# Side-chain variation in a minibinder against 7,8-dihydroneopterin aldolase

This site on 7,8-dihydroneopterin aldolase from Cyanophyceae posed a problem of mixed chemistry. Nonpolar side chains lay among charged groups and exposed backbone, across a short helix, strands and a proline-rich loop, and a 94-residue helical binder had to accommodate them together. All structures and binding outcomes were computed, and none was tested experimentally.

Target sequence: MSLSESTTDCLHLSGMRYYGYTGALPEEQILGQWFEIDIRLWFDMAPAAASDRLEDTLDYRPLLQAIEQLMQQQRFQLIETLAAAIISLCLAPPQVQRAAVRVTKLAPPVPNFTGQISVEMVRPHAESP

Starting binder: SARDRRVRRKAERLIEKLERFLKRLAREAGRDPDAEEGLREFLREFQERARRFLEERDRRGPIRSDDEEFEFFLELHRFIYQIAAEFSEQFLLQ

This is the structural model for those sequences.
């Protein structure tokens, strides 16, 4: 069954906050803002759960370092583009079957708006019905 | 406290950066923020609102943690961006 080919086991990397300059508006590009990155990574955790050995799980530390470098070095106009760059990093390890990335502007420059604005990207794409 | 003083200095620097940014936007639109009465009045009012914002924060007591400091800077960014939006609407989007 094709549904049995995918795991439901999931690692969360949540609440990662970065000051950045991604944005289409001059105030975003010059003044900057706080972003939050939230990630879910699907990989089969059964081998690690059975062995209790570090080499049998996903080492997320290189991913965290790569995301930090990307947030420091890259500036985009769109948070969709930022999300696409992050999710490409998430999918690089062969164990990762699926990833979700949410990028949030925690205090976006929208007049009289006190909320947050997020995009969420999930890959691979779900198949059409 | 040392944290309160550091946080206050960082907030004041961001407010100063906002003022320079607004003046730059005005000049790029061909306007003189030092000569036009409406622009000078806006900048004076902005500085008074910024002073009041910082005083209101001070009345809530000392910032005791990294989380409280982060929440303060989120509030400050909302304030900063609201001022920038008001400026653009009044002077640049006509």
């Amino acid at each position: 069954m094709s549904l049995s080919e995918s795991t439901t086991d999931c690692l969360h990397l949540s609440g990662m906050r970065y000051y950045g300059y991604t944005g289409a508006l001059p105030e975003e590009q010059i003044l900057g803002q706080w972003f939050e990155i939230d990630i879910r990574l699907w990989f089969d955790m059964a081998p690690a759960a059975a062995s209790d050995r570090l080499e049998d799980t996903l080492d997320y530390r290189p991913l965290l370092q790569a995301i930090e470098q990307l947030m420091q070095q890259q500036r985009f106009q769109l948070i969709e583009t930022l999300a696409a760059a992050i999710i490409s990093l998430c999918l690089a390890p062969p164990q990762v079957q699926r990833a979700a990335v949410r990028v949030t502007k925690l205090a976006p420059p929208v007049p009289n708006f006190t909320g947050q604005i997020s995009v969420e990207m999930v890959r691979p794409h779900a198949e059409s019905p | 406290s040392a944290r309160d003083r550091r946080v206050r200095r960082k907030a004041e620097r961001l407010i100063e950066k906002l003022e320079r940014f607004l003046k730059r936007l005005a000049r790029e639109a061909g306007r003189d923020p030092d000569a036009e009465e409406g622009l000078r009045e806006f900048l004076r009012e902005f500085q008074e609102r910024a002073r009041r914002f910082l005083e209101e924060r001070d009345r809530r007591g000392p910032i005791r943690s990294d989380d409280e400091e982060f929440e303060f800077f989120l509030e400050l960014h909302r304030f900063i961006y609201q001022i920038a939006a008001e400026f653009s609407e009044q002077f640049l989007l006509q």

Each binder mutant was made from, and compared with, the template, meaning the best design up to that point.

## Lys17Trp

Binder Lys17, in helix 1, touched target Leu31 and hydrogen-bonded to the Ile30 backbone. With tryptophan there, the binder was predicted to grip far worse. No reliable complex emerged, so poor accommodation of the rigid indole remained a conjecture.

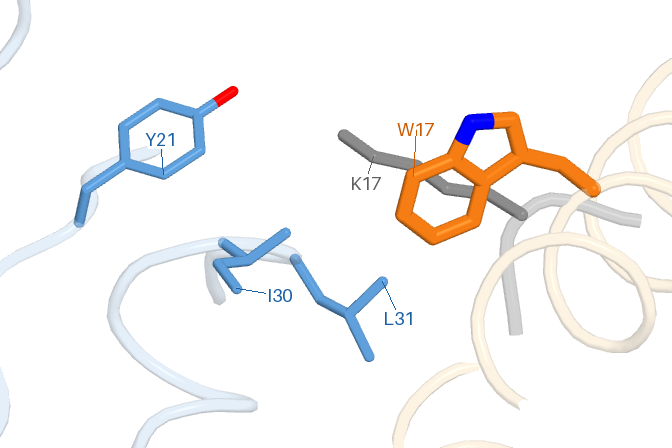
Lys17Trp near target Tyr21, Ile30 and Leu31, with the old side chain gray, the new one orange and target residues blue. Throughout, dashed lines are the polar contacts of just the one model drawn; the text follows the consensus of the predictions, so the two can differ.

## Tyr81Leu

Binder Tyr81, in helix 3, lay against target Glu27, Gln33, Pro108 and Pro109 and hydrogen-bonded to the Gly32 backbone. Modeled binding fell steeply after the mutation. Leucine reached target Leu31 but lost Gly32, Gln33 and Pro108, suggesting that it could not span the space filled by a ring.

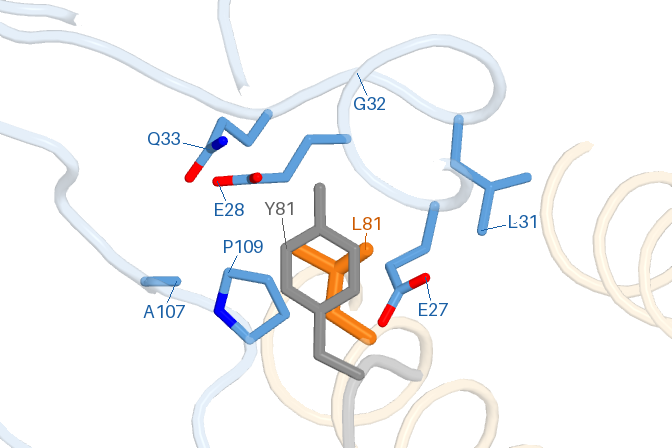
Tyr81Leu with target Glu27, Leu31, Gly32, Gln33 and Pro109.

## Leu18Val/Phe70Arg/Arg78Leu

Binder Phe70, in helix 3, rested on target Arg17, Trp34 and Leu106. Binder Leu18 only grazed target Leu31, as binder Arg78 did target Leu106 and Ala107. The predicted verdict was strongly unfavorable, and the mutant could not be placed confidently. A positive charge beside target Arg17 may have contributed, but the mutations were not separated.

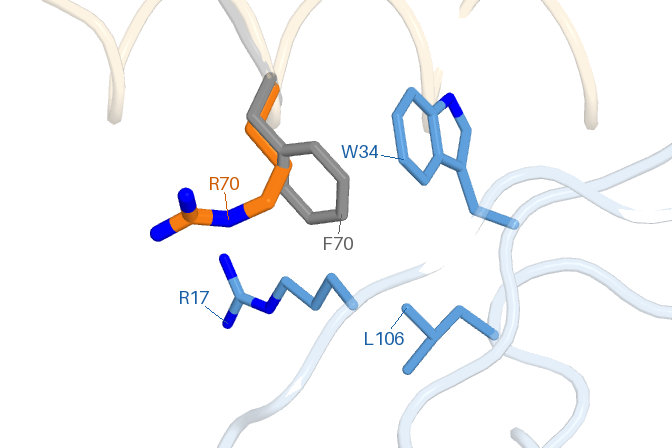
Phe70Arg, superimposed on the template's pose, with target Arg17, Trp34 and Leu106.

## Phe21Leu

Binder Phe21, in helix 1, covered Pro26, Glu27, Ile30 and Leu31 of the target helix. The calculation placed the mutant above the template, which it replaced. Leucine kept those partners, while binder Leu25, Gln82 and Ala84 gained contact with target Pro26, Pro111 and Glu27, respectively. The smaller side chain probably let both binder helices settle closer.

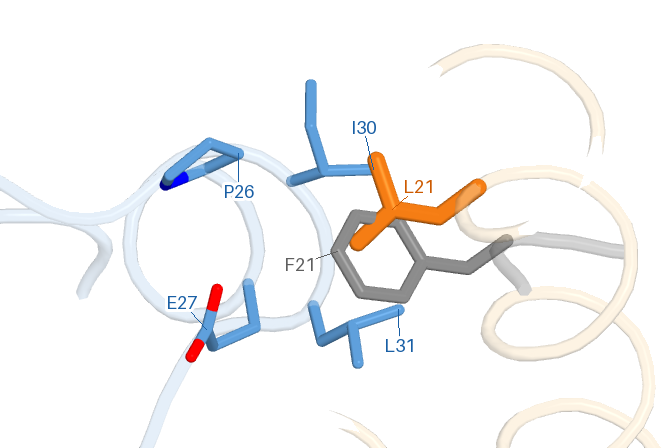
Phe21Leu with target Pro26, Glu27, Ile30 and Leu31.

## His77Arg

Binder His77, in helix 3, touched target Tyr19 and Gln33, with hydrogen bonds to Tyr19 and the Gly32 backbone. With arginine, the expected grip was much weaker. The hydrogen bonds survived but the Gln33 contact did not, suggesting that a long, charged side chain fitted poorly.

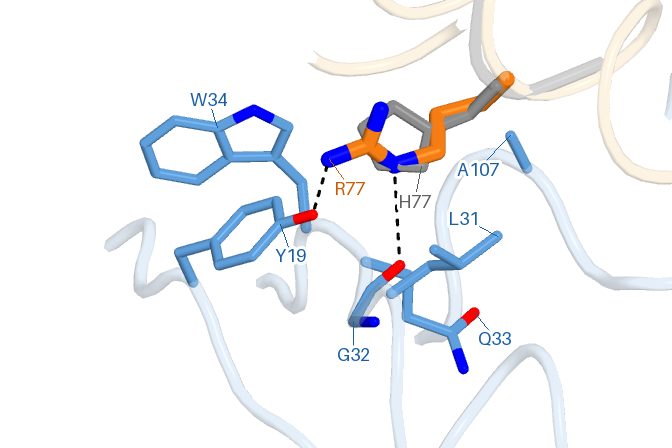
His77Arg with target Tyr19, Gly32 and Gln33.

## Tyr81Gln

Binder Tyr81 bridged target Glu27, Gly32 and Gln33 to the loop at Pro108 and Pro109. In the model, glutamine sent binding sharply downward. It touched only Pro109, and binder Gln82 lost target Pro111. A flexible amide was apparently no substitute for a broad aromatic face.

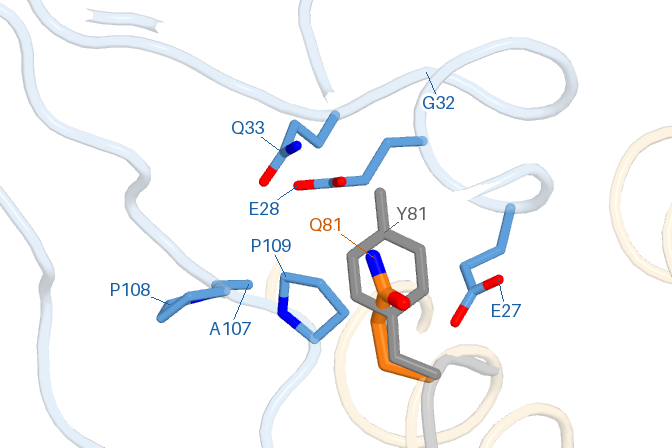
Tyr81Gln with target Glu27, Gln33, Pro108 and Pro109.

## Ala2Glu/Glu19Arg/Phe70Leu

Binder Ala2 and Glu19, in helix 1, had no persistent partners, whereas Phe70 met target Arg17, Trp34 and Leu106. The computed verdict was neutral, and the template was retained. Binder Leu70 kept all but Leu106, and binder Leu74 gained target Ala107. A ring therefore seemed dispensable at position 70.

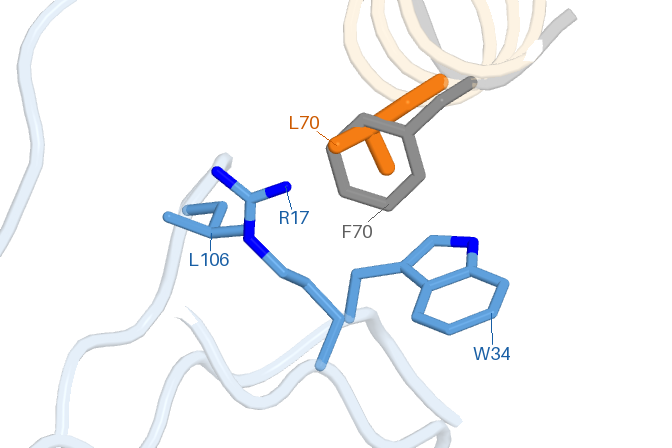
Phe70Leu with target Arg17, Trp34 and Leu106.

## Tyr81Phe

This mutation removed the hydroxyl through which binder Tyr81 bonded to the target Gly32 backbone. The prediction ranked the mutant higher, and it became the template. Phenylalanine kept target Glu27, Gln33 and Pro109, though not Pro108. The hydrogen bond may not have repaid the cost of stripping water from the hydroxyl.

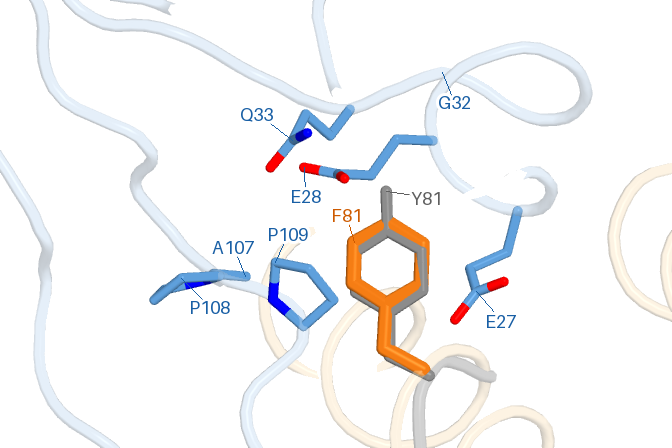
Tyr81Phe with target Glu27, Gly32, Gln33 and Pro109.

## Phe81Arg

Binder Phe81 sat among target Glu27, Gln33 and Pro109. With arginine, the binder was predicted to hold far less well. Only the Pro109 contact remained, with no salt bridge to Glu27, and binder His77 lost target Gly32 and Gln33. The ring probably helped to seat this neighbor as well.

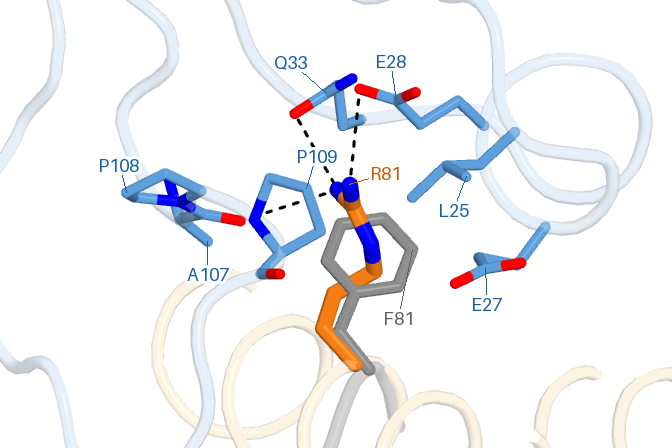
Phe81Arg with target Glu27, Gln33 and Pro109.

## Leu21Phe/His77Gln/Phe81Tyr

Binder Leu21 covered the target helix, His77 bonded to target Tyr19 and Gly32, and binder Phe81 touched target Glu27, Gln33 and Pro109. Modeled binding dropped far below that of the template. Binder Gln77 bonded instead to the backbone of target Trp34 and Ala107, while binder Leu14, Leu25 and Gln82 lost packing contacts. Because two favorable mutations were also reversed, glutamine's share was unclear.

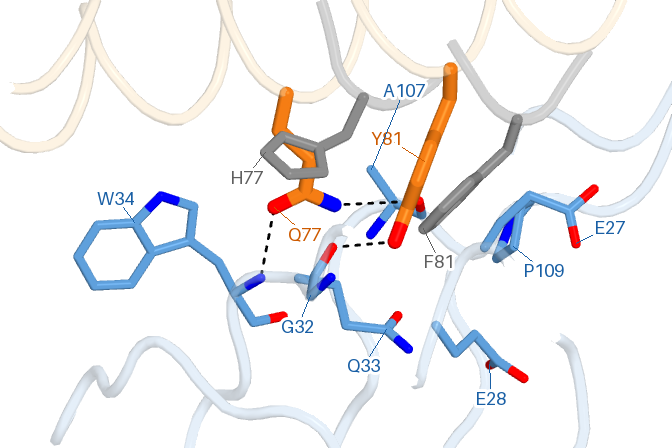
Phe81Tyr and His77Gln with target Glu27, Gly32, Gln33, Trp34 and Ala107.

## Val7Ile

Binder Val7, in helix 1, made no lasting target contact. The calculation put the mutant level with the template, which was kept. Isoleucine likewise found no partner, presumably leaving its extra carbon outside the interface.

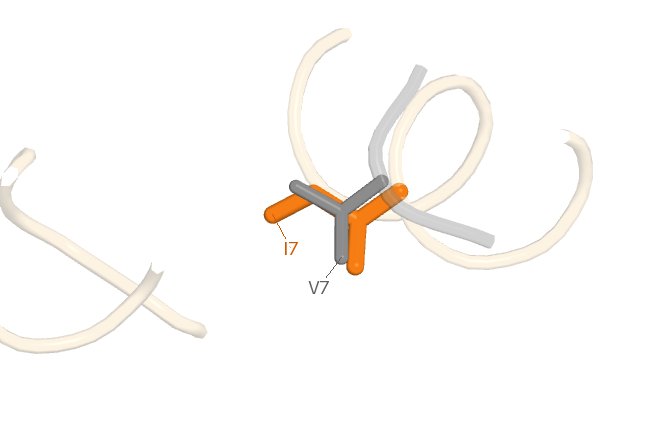
Val7Ile, with no target residue near enough to draw.

## Ala85Leu

Binder Ala85, in helix 3, abutted target Pro111. Leucine weakened the predicted grip. It added target Pro109 and Val110, but binder Gln82 lost its hold on target Pro111 and Asn112. The added bulk may have propped the helix away from the loop.

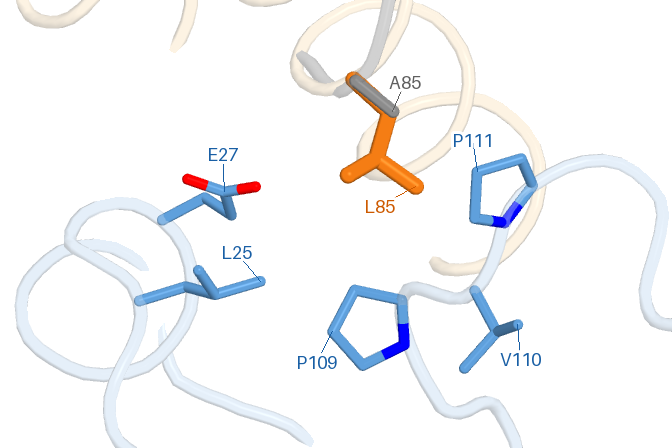
Ala85Leu with target Pro109, Val110 and Pro111.

## Leu14Tyr/Lys17Val/Ile80Val

Binder Leu14, in helix 1, leaned on target Leu31, which binder Lys17 and Ile80 only brushed. Computed binding moved steeply downward. Binder Tyr14 switched to target Tyr19, forming a hydrogen bond, while binder Val17 met Leu31 and Val80 stayed marginal. Altered packing around target Leu31 was a plausible cause, although no mutation was isolated.

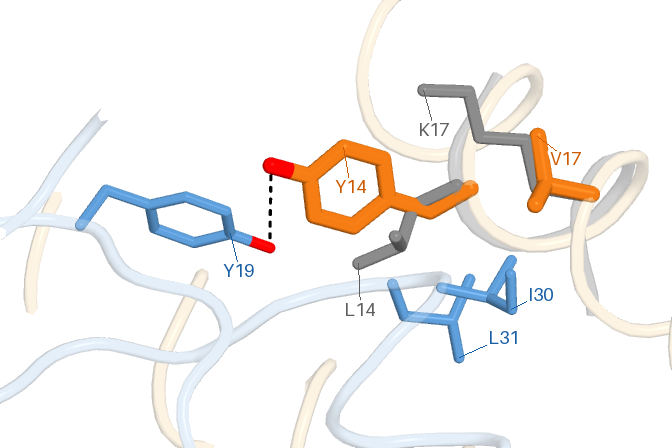
Leu14Tyr and Lys17Val with target Tyr19, Ile30 and Leu31.

## Gln82Ile

Binder Gln82, in helix 3, touched target Pro111 and hydrogen-bonded to the Asn112 backbone. The modeled verdict was unfavorable. Isoleucine made no stable contact, and binder Ala85 also lost Pro111. Glutamine's reach and amide probably tethered this loop.

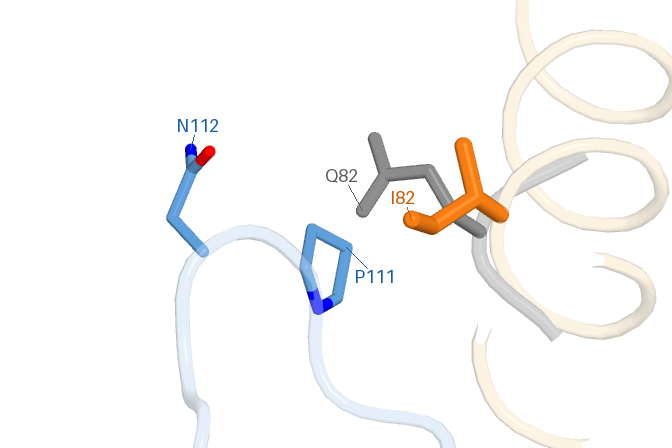
Gln82Ile with target Pro111 and Asn112.

## Phe70Leu/Leu74Val/Ile80Leu

In binder helix 3, Phe70 and Leu74 shared target Trp34 and Leu106, the former also meeting Arg17, while binder Ile80 skimmed target Leu31. The prediction placed the mutant above the template, and all three mutations were carried forward. Binder Leu70 kept the ring's partners, Val74 kept only target Leu106, and Leu80 settled against target Leu31, which binder Leu21 released. Binder Arg78 gained hydrogen bonds to the backbone of target Leu106 and Thr114. Smaller side chains may have allowed a closer approach to the loop, but the credit belonged to the set.

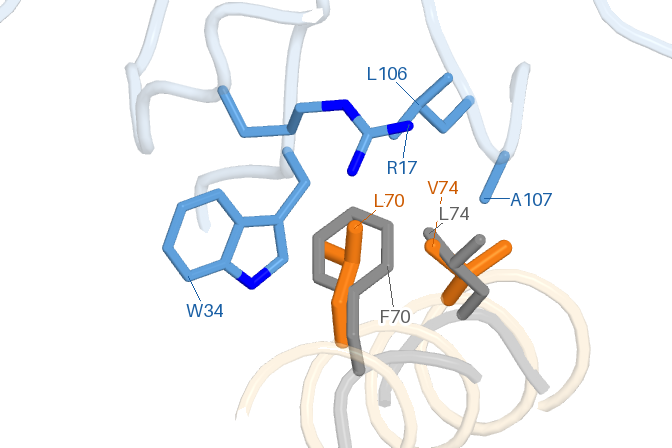
Phe70Leu and Leu74Val with target Arg17, Trp34, Leu106 and Ala107.

## His77Leu

Binder His77 still bonded to target Tyr19 and Gly32 and touched Gln33. With leucine, the expected grip was about the same, and histidine was retained. Leucine touched only Gln33, and binder Arg78 lost its bond to target Thr114, but binder Val74 and Phe81 gained target Trp34 and Leu31, respectively. Nonpolar packing apparently offset the lost hydrogen bonds.

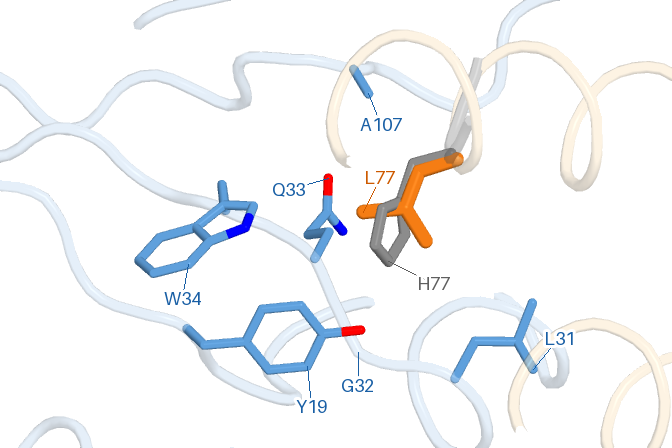
His77Leu with target Tyr19, Gly32 and Gln33.

## Val74Arg/Gln82Trp/Ala84Arg

Binder Val74 touched target Leu106, binder Gln82 held target Pro111 and Asn112, and binder Ala84 met target Glu27. Predicted binding declined greatly. Salt bridges formed from binder Arg84 and Asp67 to target Glu27 and Arg17, respectively, and binder Arg74 replaced Arg78 in bonding to the target Leu106 backbone. Binder Trp82 merely touched target Asn112. Disrupted loop contacts may have outweighed the new charge pairs, though no single mutation could be blamed.

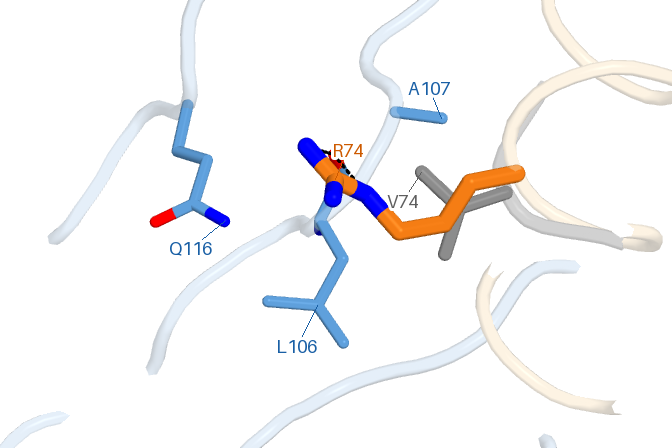
Val74Arg with target Leu106, Ala107 and Gln116.

## The resulting design and the target's preferences

The best design carried Phe21Leu/Phe70Leu/Leu74Val/Ile80Leu/Tyr81Phe and was predicted to bind far better than the starting binder.

Final sequence: SARDRRVRRKAERLIEKLERLLKRLAREAGRDPDAEEGLREFLREFQERARRFLEERDRRGPIRSDDEELEFFVELHRFLFQIAAEFSEQFLLQ

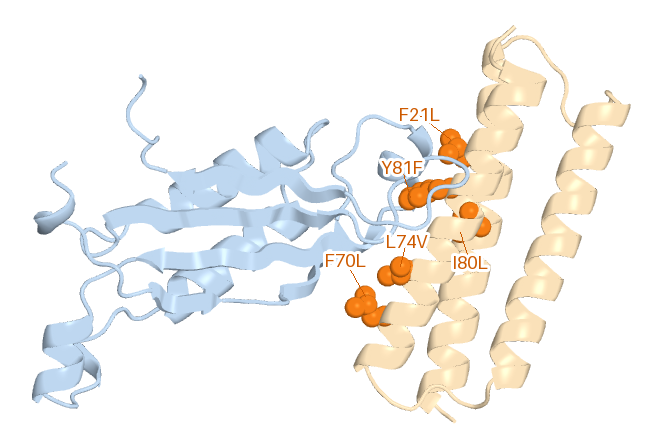
The final complex, with the target pale blue, the binder pale orange and side chains differing from the start as orange spheres.

The predictions favored aliphatic cover for the target helix, supplied by binder leucines 14, 18, 21, 25 and 80 alongside Lys17, with leucine preferred to phenylalanine at 21. At binder position 81 they favored an aromatic ring, best without a hydroxyl. Binder Leu70 and Val74, adopted together with Leu80, suited the patch around target Trp34 and Leu106. Along the target loop, the preferred arrangement combined backbone hydrogen bonds from binder Arg78 and Gln82 with a small residue at 85. Binder position 77 accepted histidine or leucine.

The predictions argued against tryptophan at binder position 17, arginine at 77, nonaromatic residues at 81, isoleucine at 82 and leucine at 85. New contacts, even salt bridges, did not by themselves assure better modeled binding.